The binder covers a patch of the target where strands, loops and helical residues meet, mixing greasy, polar and charged side chains. The target is a KTSC domain-containing protein from Enterobacterales, and the sequence shown may be one domain of it.

Target sequence: MERYKNLGGTSGVVCYEIAGDAITVEFQDGSAYLYNSMKPGLRAVQQMQQLASTGRGLNSFINTRVRKNYARKLR

On this patch, the target's F27, Y33, I62 and Y70 offer greasy and aromatic surface. Its E26 and D29 are acidic, its R67, K68 and K73 are basic, and its loop from G9 to G12 is small and polar. The binder is a nanobody, numbered sequentially along the chain rather than by an antibody scheme.

Starting nanobody: QVQLVESGGGLVQAGGSLRLSCAVSGRTFSTNAVGWFRQAPGKEREFVATIWWRRGNTLYADSVKGRFTISRDTAKNMVFLQMNSLKIEDTALYYCAVNEDKFQDGYNKPEKYDYWGQGTQVTVSS

Predicted complex (target, then binder):
Amino acid sequence: MERYKNLGGTSGVVCYEIAGDAITVEFQDGSAYLYNSMKPGLRAVQQMQQLASTGRGLNSFINTRVRKNYARKLR
Amino acid sequence: QVQLVESGGGLVQAGGSLRLSCAVSGRTFSTNAVGWFRQAPGKEREFVATIWWRRGNTLYADSVKGRFTISRDTAKNMVFLQMNSLKIEDTALYYCAVNEDKFQDGYNKPEKYDYWGQGTQVTVSS
Repeated sequence: MERYKNLGGTSGVVCYEIAGDAITVEFQDGSAYLYNSMKPGLRAVQQMQQLASTGRGLNSFINTRVRKNYARKLR
Repeated sequence: QVQLVESGGGLVQAGGSLRLSCAVSGRTFSTNAVGWFRQAPGKEREFVATIWWRRGNTLYADSVKGRFTISRDTAKNMVFLQMNSLKIEDTALYYCAVNEDKFQDGYNKPEKYDYWGQGTQVTVSS
């Protein structure tokens, strides 16, 4: 997984992994969630991939637009 | 259904130390993060520090880095704030607060915390 830059400094996101039309996100508690074209959908995942790579806004997007609409909890 | 009780406040001279405690009770299994905030008269509530419950990672306000240490005891459901090298500007009512939503962003913002204690007063004199 790649470390999230956390340019804002206050995010609960630690790291992520981009693979095809999906993204895996790990939070401060060590849990990790898979997001894909099924949940939350391709447009949302593409936005998450862009925000993850940028290092700003991913957690805000999850909080406001995605919430619990992940495809699977990995751990 | 989470209850928070702060303790350990008081009067202390500048340069001194004080240790605050926060007892967390009720539905504690959903606790994601616990934060300390403070409010001086006439000012908005200000972020001090946060600890993520499960792994113990921490976040500090720049104004307290190197002087304050947040810690927790998961067995006793307690959170602590060790305050060293206290300054007059640290005078405030100190609150602990619980966040229960791991998908939350902005752990330095009081509106992101779900439950609050009533606060404990810290007064730093010269």

In the starting design, CDR3 does much of the work. The binder's F103 lies against F27, Y33, I62, K68 and Y70 of the target, K102 forms a salt bridge with the target's D29, and D101 forms one with its R67. From CDR2, W52 rests on the target's Q28 and R55 pairs with its E26. Every structure and every binding effect described here is calculated by computer; none has been measured in a laboratory.

What happens with F103→L + G106→N in CDR3? F103 covers the greasy patch and its backbone hydrogen-bonds to the target's N59; G106 only grazes the target's T10.

Prediction: this design is strongly disfavored by the calculation, so the starting design stays the best so far. Neither new residue is placed with confidence. Leucine is smaller than phenylalanine and has no aromatic ring, which may matter here, but the pair cannot be split.

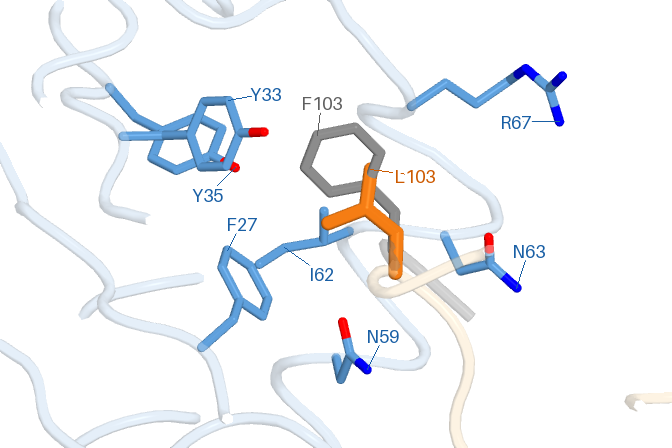
F103→L in close-up, with the old side chain gray, the new one orange and target residues, including F27, Y33, I62 and R67, in blue. In every panel, a dashed line is a polar contact in that particular model; the text follows the consensus of the predictions, so the two can differ.

What do G106→Y + Y107→R do, one step along the same loop? G106 sits lightly by the target's T10, while Y107 joins that residue backbone to backbone.

Prediction: the effect is negative and large, and neither substitution is kept. The model gives no reliable position for Y106 or R107. Two bulky side chains, one of them charged, probably suit this small, polar loop poorly.

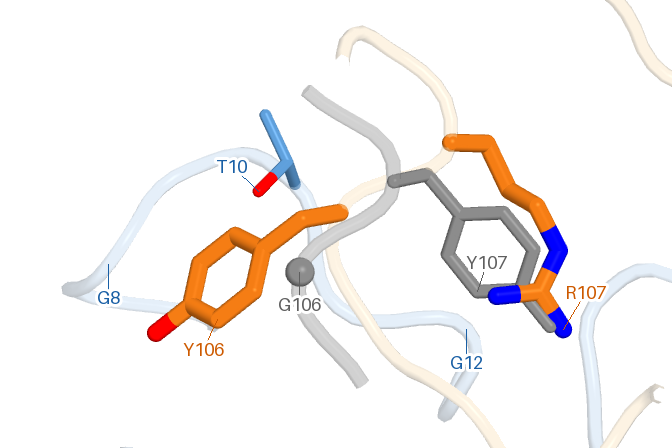
G106→Y + Y107→R beside the target's G8, T10 and G12.

Can R54→H in CDR2 + Q104→K in CDR3 change the picture? R54 lies against the target's D29. Q104 hydrogen-bonds to the target's N59 through its backbone and also to N63.

Prediction: this design is a far better predicted binder and becomes the best design so far. H54 stays against D29, and K104 keeps the backbone bond to N59 while resting on N63. Elsewhere, K102 now reaches the target's F27, and G106 gains a backbone-to-backbone bond with T10. These gains may contribute, but neither substitution can claim the credit alone.

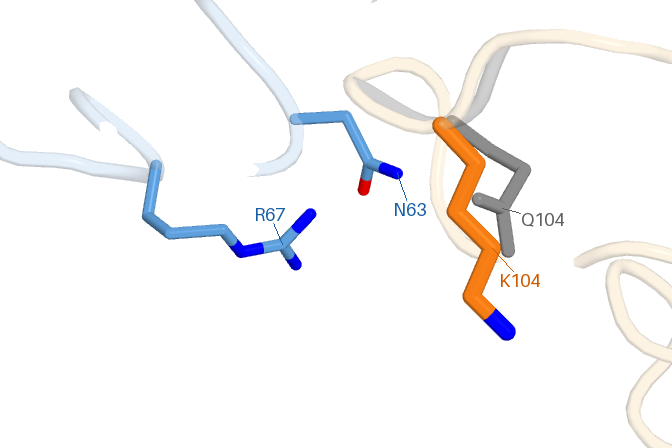
Q104→K with the target's N63 and R67.

Does the shape of a greasy side chain matter at the edge of CDR2? The substitution is L59→I, and L59 rests on the target's T10.

Prediction: binding is essentially unchanged, and the best design so far keeps L59. I59 still covers T10, although the backbone bond between G106 and T10 disappears. The two side chains are alike in size and greasiness, which probably explains the near tie.

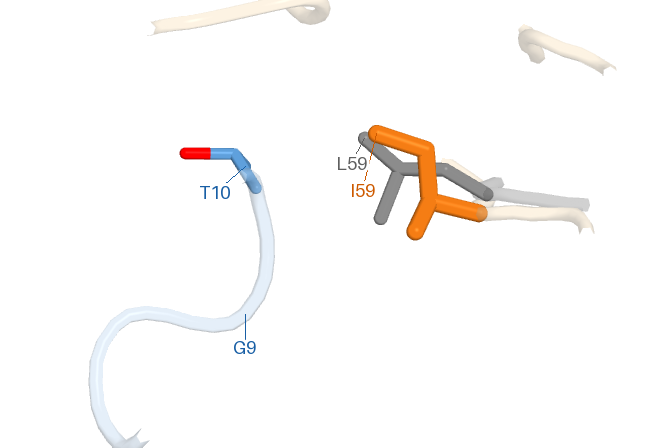
L59→I with the target's G9 and T10.

What follows from W52→F + R55→M in CDR2? W52 lies over the target's S11, G12 and Q28. R55 forms a salt bridge with the target's E26, hydrogen-bonds to the backbone of Q28, and touches V14 and Q28.

Prediction: the pair is predicted to weaken binding, so it is set aside. F52 still covers G12 and Q28 but leaves S11, and M55 keeps only Q28. The smaller ring and the lost charge pairing are both plausible causes.

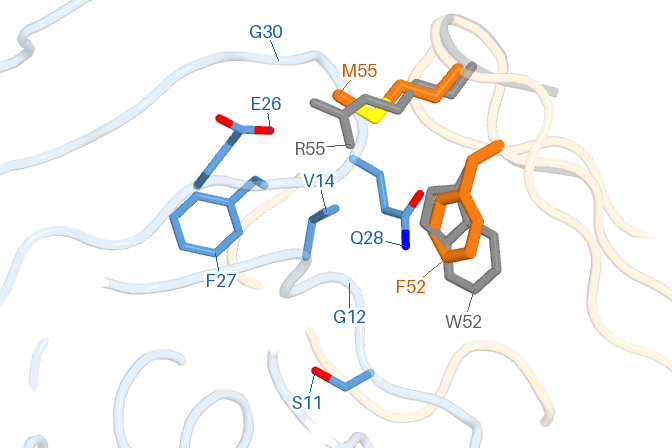
W52→F + R55→M near the target's S11, G12, V14, E26 and Q28.

How does R55→M fare with a different partner, G106→N? R55 still holds the target's E26 and Q28, and G106 bonds backbone to backbone with its T10.

Prediction: the calculation favors this design, which becomes the best design so far. M55 rests on Q28 without the salt bridge, while N106 keeps the backbone bond and adds another hydrogen bond to T10. That polar match may offset the lost charge pairing, though the two effects are not separated.

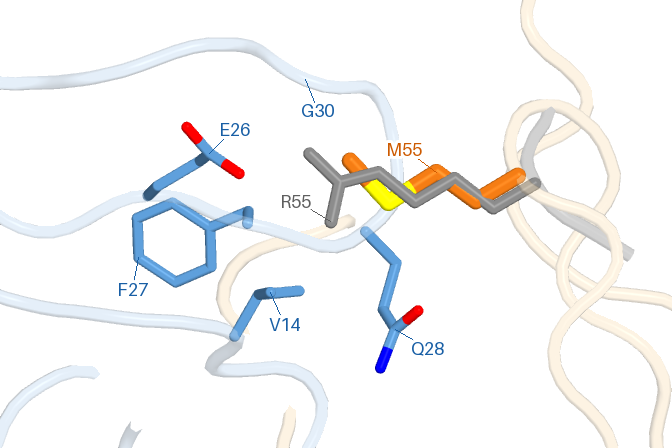
R55→M with the target's V14, E26, F27, Q28 and G30.

Are the acids of CDR3 replaceable by neutral polar residues, as in D101→T + D105→N? D101 forms a salt bridge with the target's R67; D105 touches N59 and S60 and hydrogen-bonds to N63.

Prediction: this is a much poorer predicted binder, and both acids stay. Neither replacement settles into a trustworthy position. Threonine carries no charge to pair with R67, a likely but unisolated part of the loss.

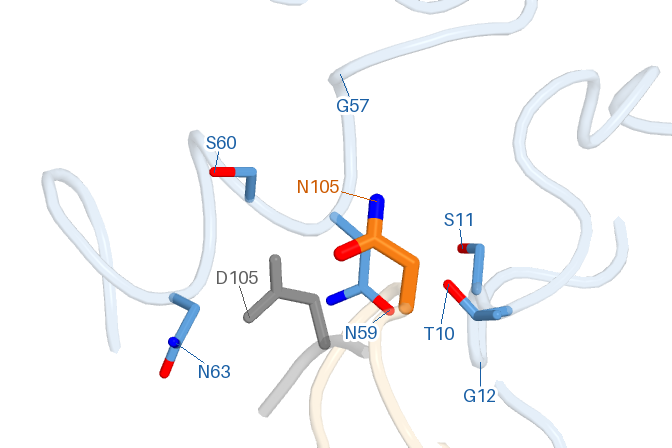
D105→N, laid onto the earlier design's pose, near the target's T10, N59, S60 and N63.

What if the new N106 becomes arginine, N106→R? N106 bonds to the target's T10, both backbone to backbone and through a further hydrogen bond.

Prediction: the substitution is heavily disfavored by the calculation, and N106 remains. R106 only brushes T10, and both hydrogen bonds are gone. A long, charged side chain seems a poor fit beside this small polar residue.

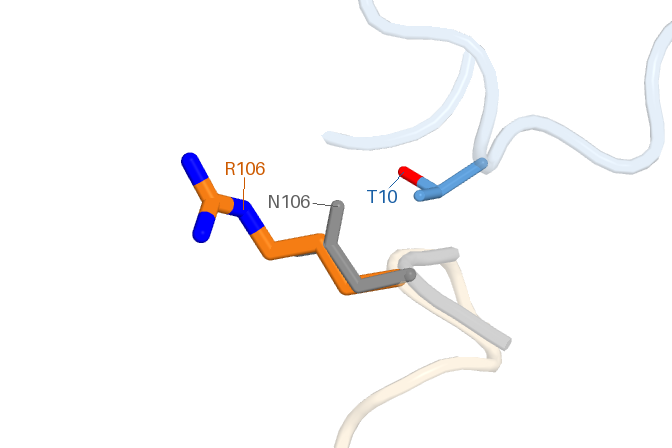
N106→R beside the target's T10.

Does Y107 matter for more than its backbone? The substitution is Y107→T, and Y107's listed contact is a backbone-to-backbone bond with the target's T10.

Prediction: the effect is strongly negative, and Y107 stays. T107 has no dependable placement. Threonine is much smaller and lacks the ring, but the backbone contact alone does not explain why that should cost so much.

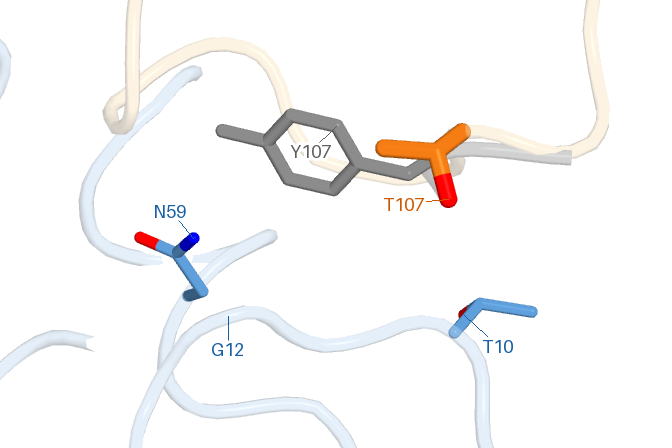
Y107→T with the target's T10, G12 and N59.

Can K102→R + F103→I preserve the center of CDR3? K102 pairs with the target's D29, hydrogen-bonds to S31 and Y33, and lies near the like-charged K73. F103 covers the greasy patch and now also touches R67.

Prediction: the pair is predicted to weaken binding greatly, and the best design so far is unchanged. Neither residue is modelled with confidence. Arginine keeps the positive charge, so the lost aromatic ring at 103 is one plausible cause.

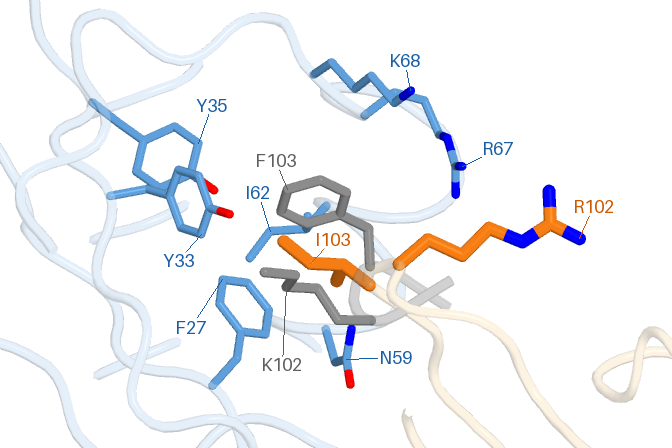
K102→R + F103→I, laid onto the earlier design's pose, near the target's F27, Y33, I62, R67 and K68.

Would another aromatic residue serve, as in F103→Y alone? F103 rests on the target's F27, Y33, I62, R67, K68 and Y70.

Prediction: this is a far poorer predicted binder, so F103 stays. Y103 finds no secure position. Tyrosine keeps a ring but adds a polar hydroxyl, which may sit badly on this largely greasy patch.

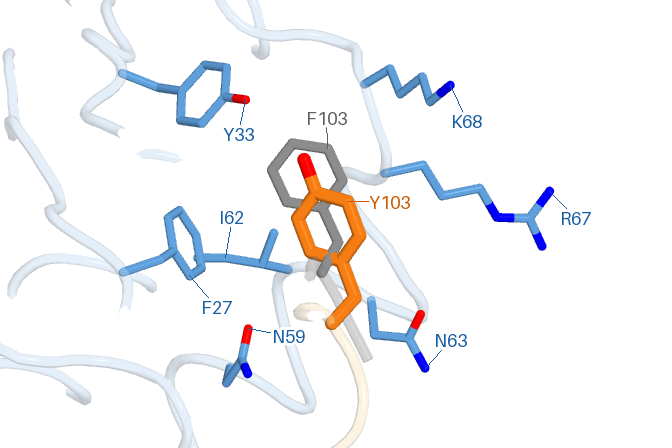
F103→Y with the target's F27, Y33, I62, R67 and K68.

Does F103→Y behave differently beside N108→L? F103 has the same broad contacts, and N108 rests on the target's T10.

Prediction: the calculation again disfavors the design by a wide margin, and neither substitution is adopted. Y103 does reach F27, I62, N63 and R67, but loses Y33, K68 and Y70; L108 still rests on T10. D105 gains contact with the target's S11, while K104 loses its backbone bond to N59. The reduced greasy and aromatic contact at 103 probably contributes.

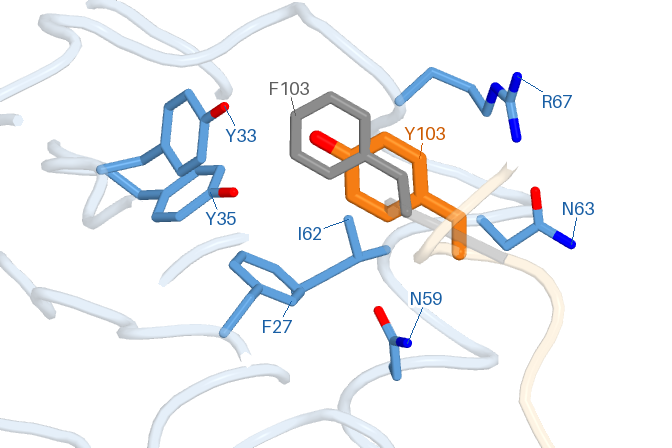
F103→Y near the target's F27, Y33, I62, N63 and R67.

What about D105→H + K112→D, toward the end of CDR3? D105 touches the target's N59 and S60 and hydrogen-bonds to N63, which K112 barely meets.

Prediction: the effect is negative and large, and both original residues stay. Neither new side chain is placed reliably. The pair removes one acid and introduces another, so altered charge may matter, but the blame cannot be divided.

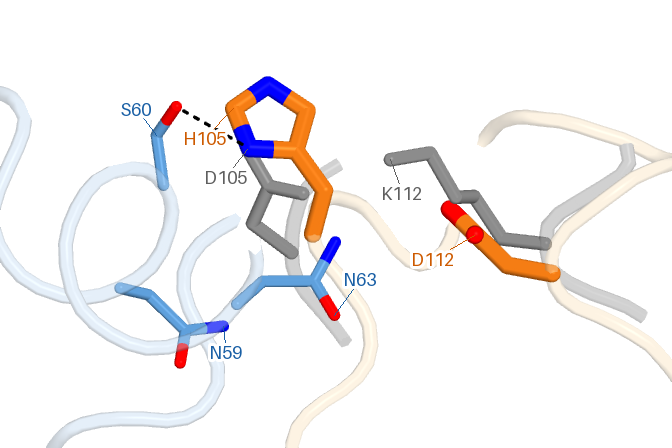
D105→H + K112→D with the target's N59, S60 and N63.

And K112→T by itself? K112 makes only slight contact with the target's N63.

Prediction: this design is a better predicted binder and becomes the best design so far. T112 has no steady contact with the target. Y107 gains contact with the target's G12, and N57 no longer rests on its Q28. These small shifts do not clearly explain the gain.

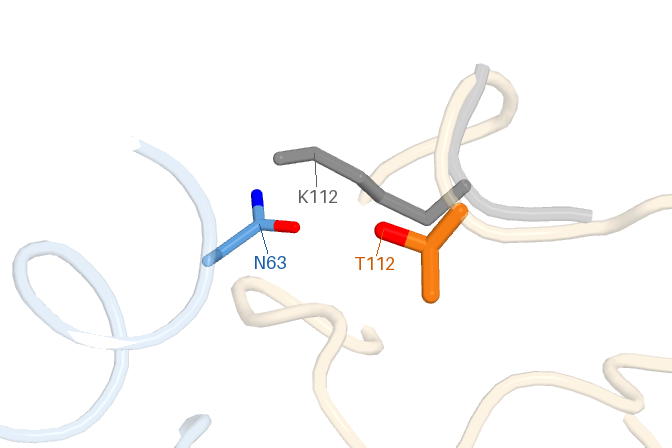
K112→T beside the target's N63.

Can D105→N + N108→Y improve the loop's grip? D105 rests on the target's N59 and S60, and N108 on its T10.

Prediction: the pair is strongly disfavored by the calculation and is not carried forward. Both new residues lack a confident position. Tyrosine is much bulkier than asparagine, a possible problem near T10, but the contacts leave the size of the loss unexplained.

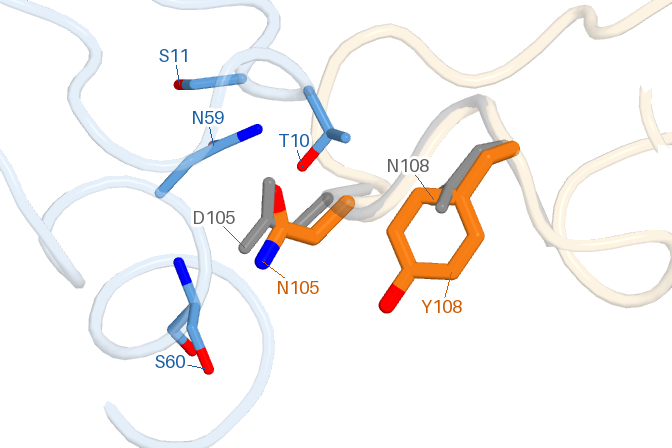
D105→N + N108→Y near the target's T10, S11, N59 and S60.

What do D101→I + K102→Y do to the charged start of CDR3? D101 pairs with the target's R67, and K102 pairs with its D29 while bonding to S31 and Y33.

Prediction: this is a much poorer predicted binder, and both charged residues stay. Neither replacement is confidently positioned. Neither can form the salt bridge its predecessor made, which likely hurts.

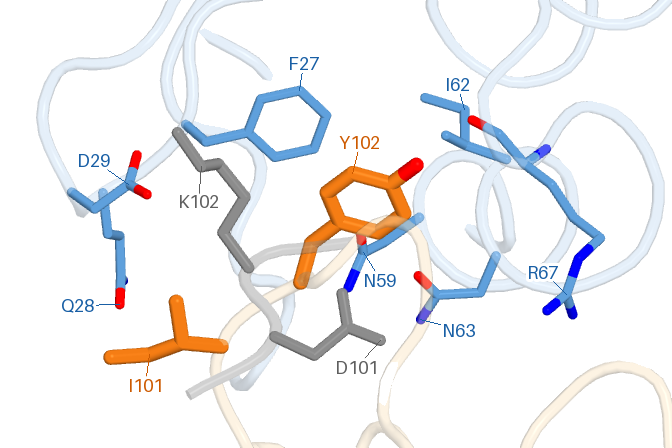
D101→I + K102→Y with the target's Q28, D29, I62, N63 and R67.

Do N32→P in CDR1 + D101→W in CDR3 offer a workable alternative? N32 just reaches the target's D29, and D101 holds its R67.

Prediction: the pair is predicted to weaken binding severely, so the best design so far stands. The model settles on no clear position for P32 or W101. Tryptophan cannot replace the acid's charge opposite R67, a probable but unisolated cost.

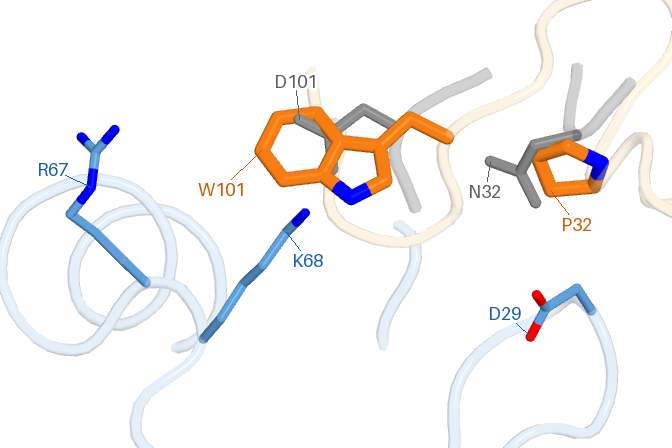
N32→P + D101→W near the target's D29, R67 and K68.

Finally, what about W52→L + D101→I? W52 covers the target's G12 and Q28, and D101 pairs with its R67.

Prediction: the effect is strongly negative, and neither substitution is kept. L52 and I101 both lack a trustworthy placement. The lost charge at 101 and the smaller, non-aromatic side chain at 52 may both contribute.

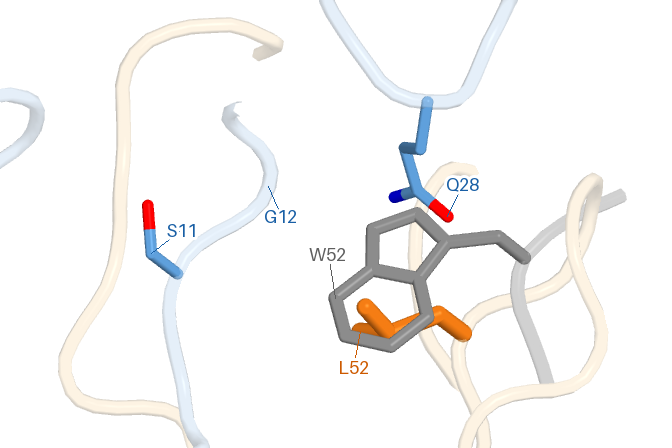
W52→L with the target's S11, G12 and Q28.

The best design overall is therefore the one reached with K112→T. It differs from the start by R54→H + R55→M + Q104→K + G106→N + K112→T, and is a far better predicted binder.

Final design: QVQLVESGGGLVQAGGSLRLSCAVSGRTFSTNAVGWFRQAPGKEREFVATIWWHMGNTLYADSVKGRFTISRDTAKNMVFLQMNSLKIEDTALYYCAVNEDKFKDNYNKPETYDYWGQGTQVTVSS

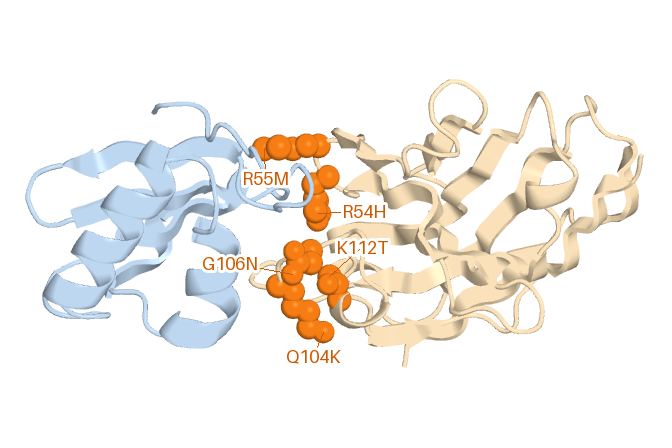
The whole final complex, with the target pale blue, the binder pale orange and the changed side chains as orange spheres.

What does this target want from a binder? The predictions favor phenylalanine at 103, both aromatic and nonpolar, against the target's greasy patch: tyrosine fails even alone, and leucine and isoleucine fail in pairs. They also favor keeping D101 opposite R67 and K102 opposite D29, though every change at those positions came with a partner, and arginine at 102 shows that positive charge alone may not suffice.

Near T10, asparagine at 106 suits the design, while arginine there is disfavored on its own. Y107 is best kept, since threonine alone is costly. D105 and N108 are also safer unchanged, with the caution that they were altered only in combinations.

In CDR2, a broad aromatic residue at 52 looks wise, methionine is acceptable at 55 in the favored combination, and leucine or isoleucine serves about equally at 59. H54 and K104 are favored together, with their shares unknown, and threonine is favored over lysine at 112. Above all, avoid trimming or adding polarity at 103, stripping the charges at 101 and 102, or crowding the T10 loop with a long, charged side chain at 106.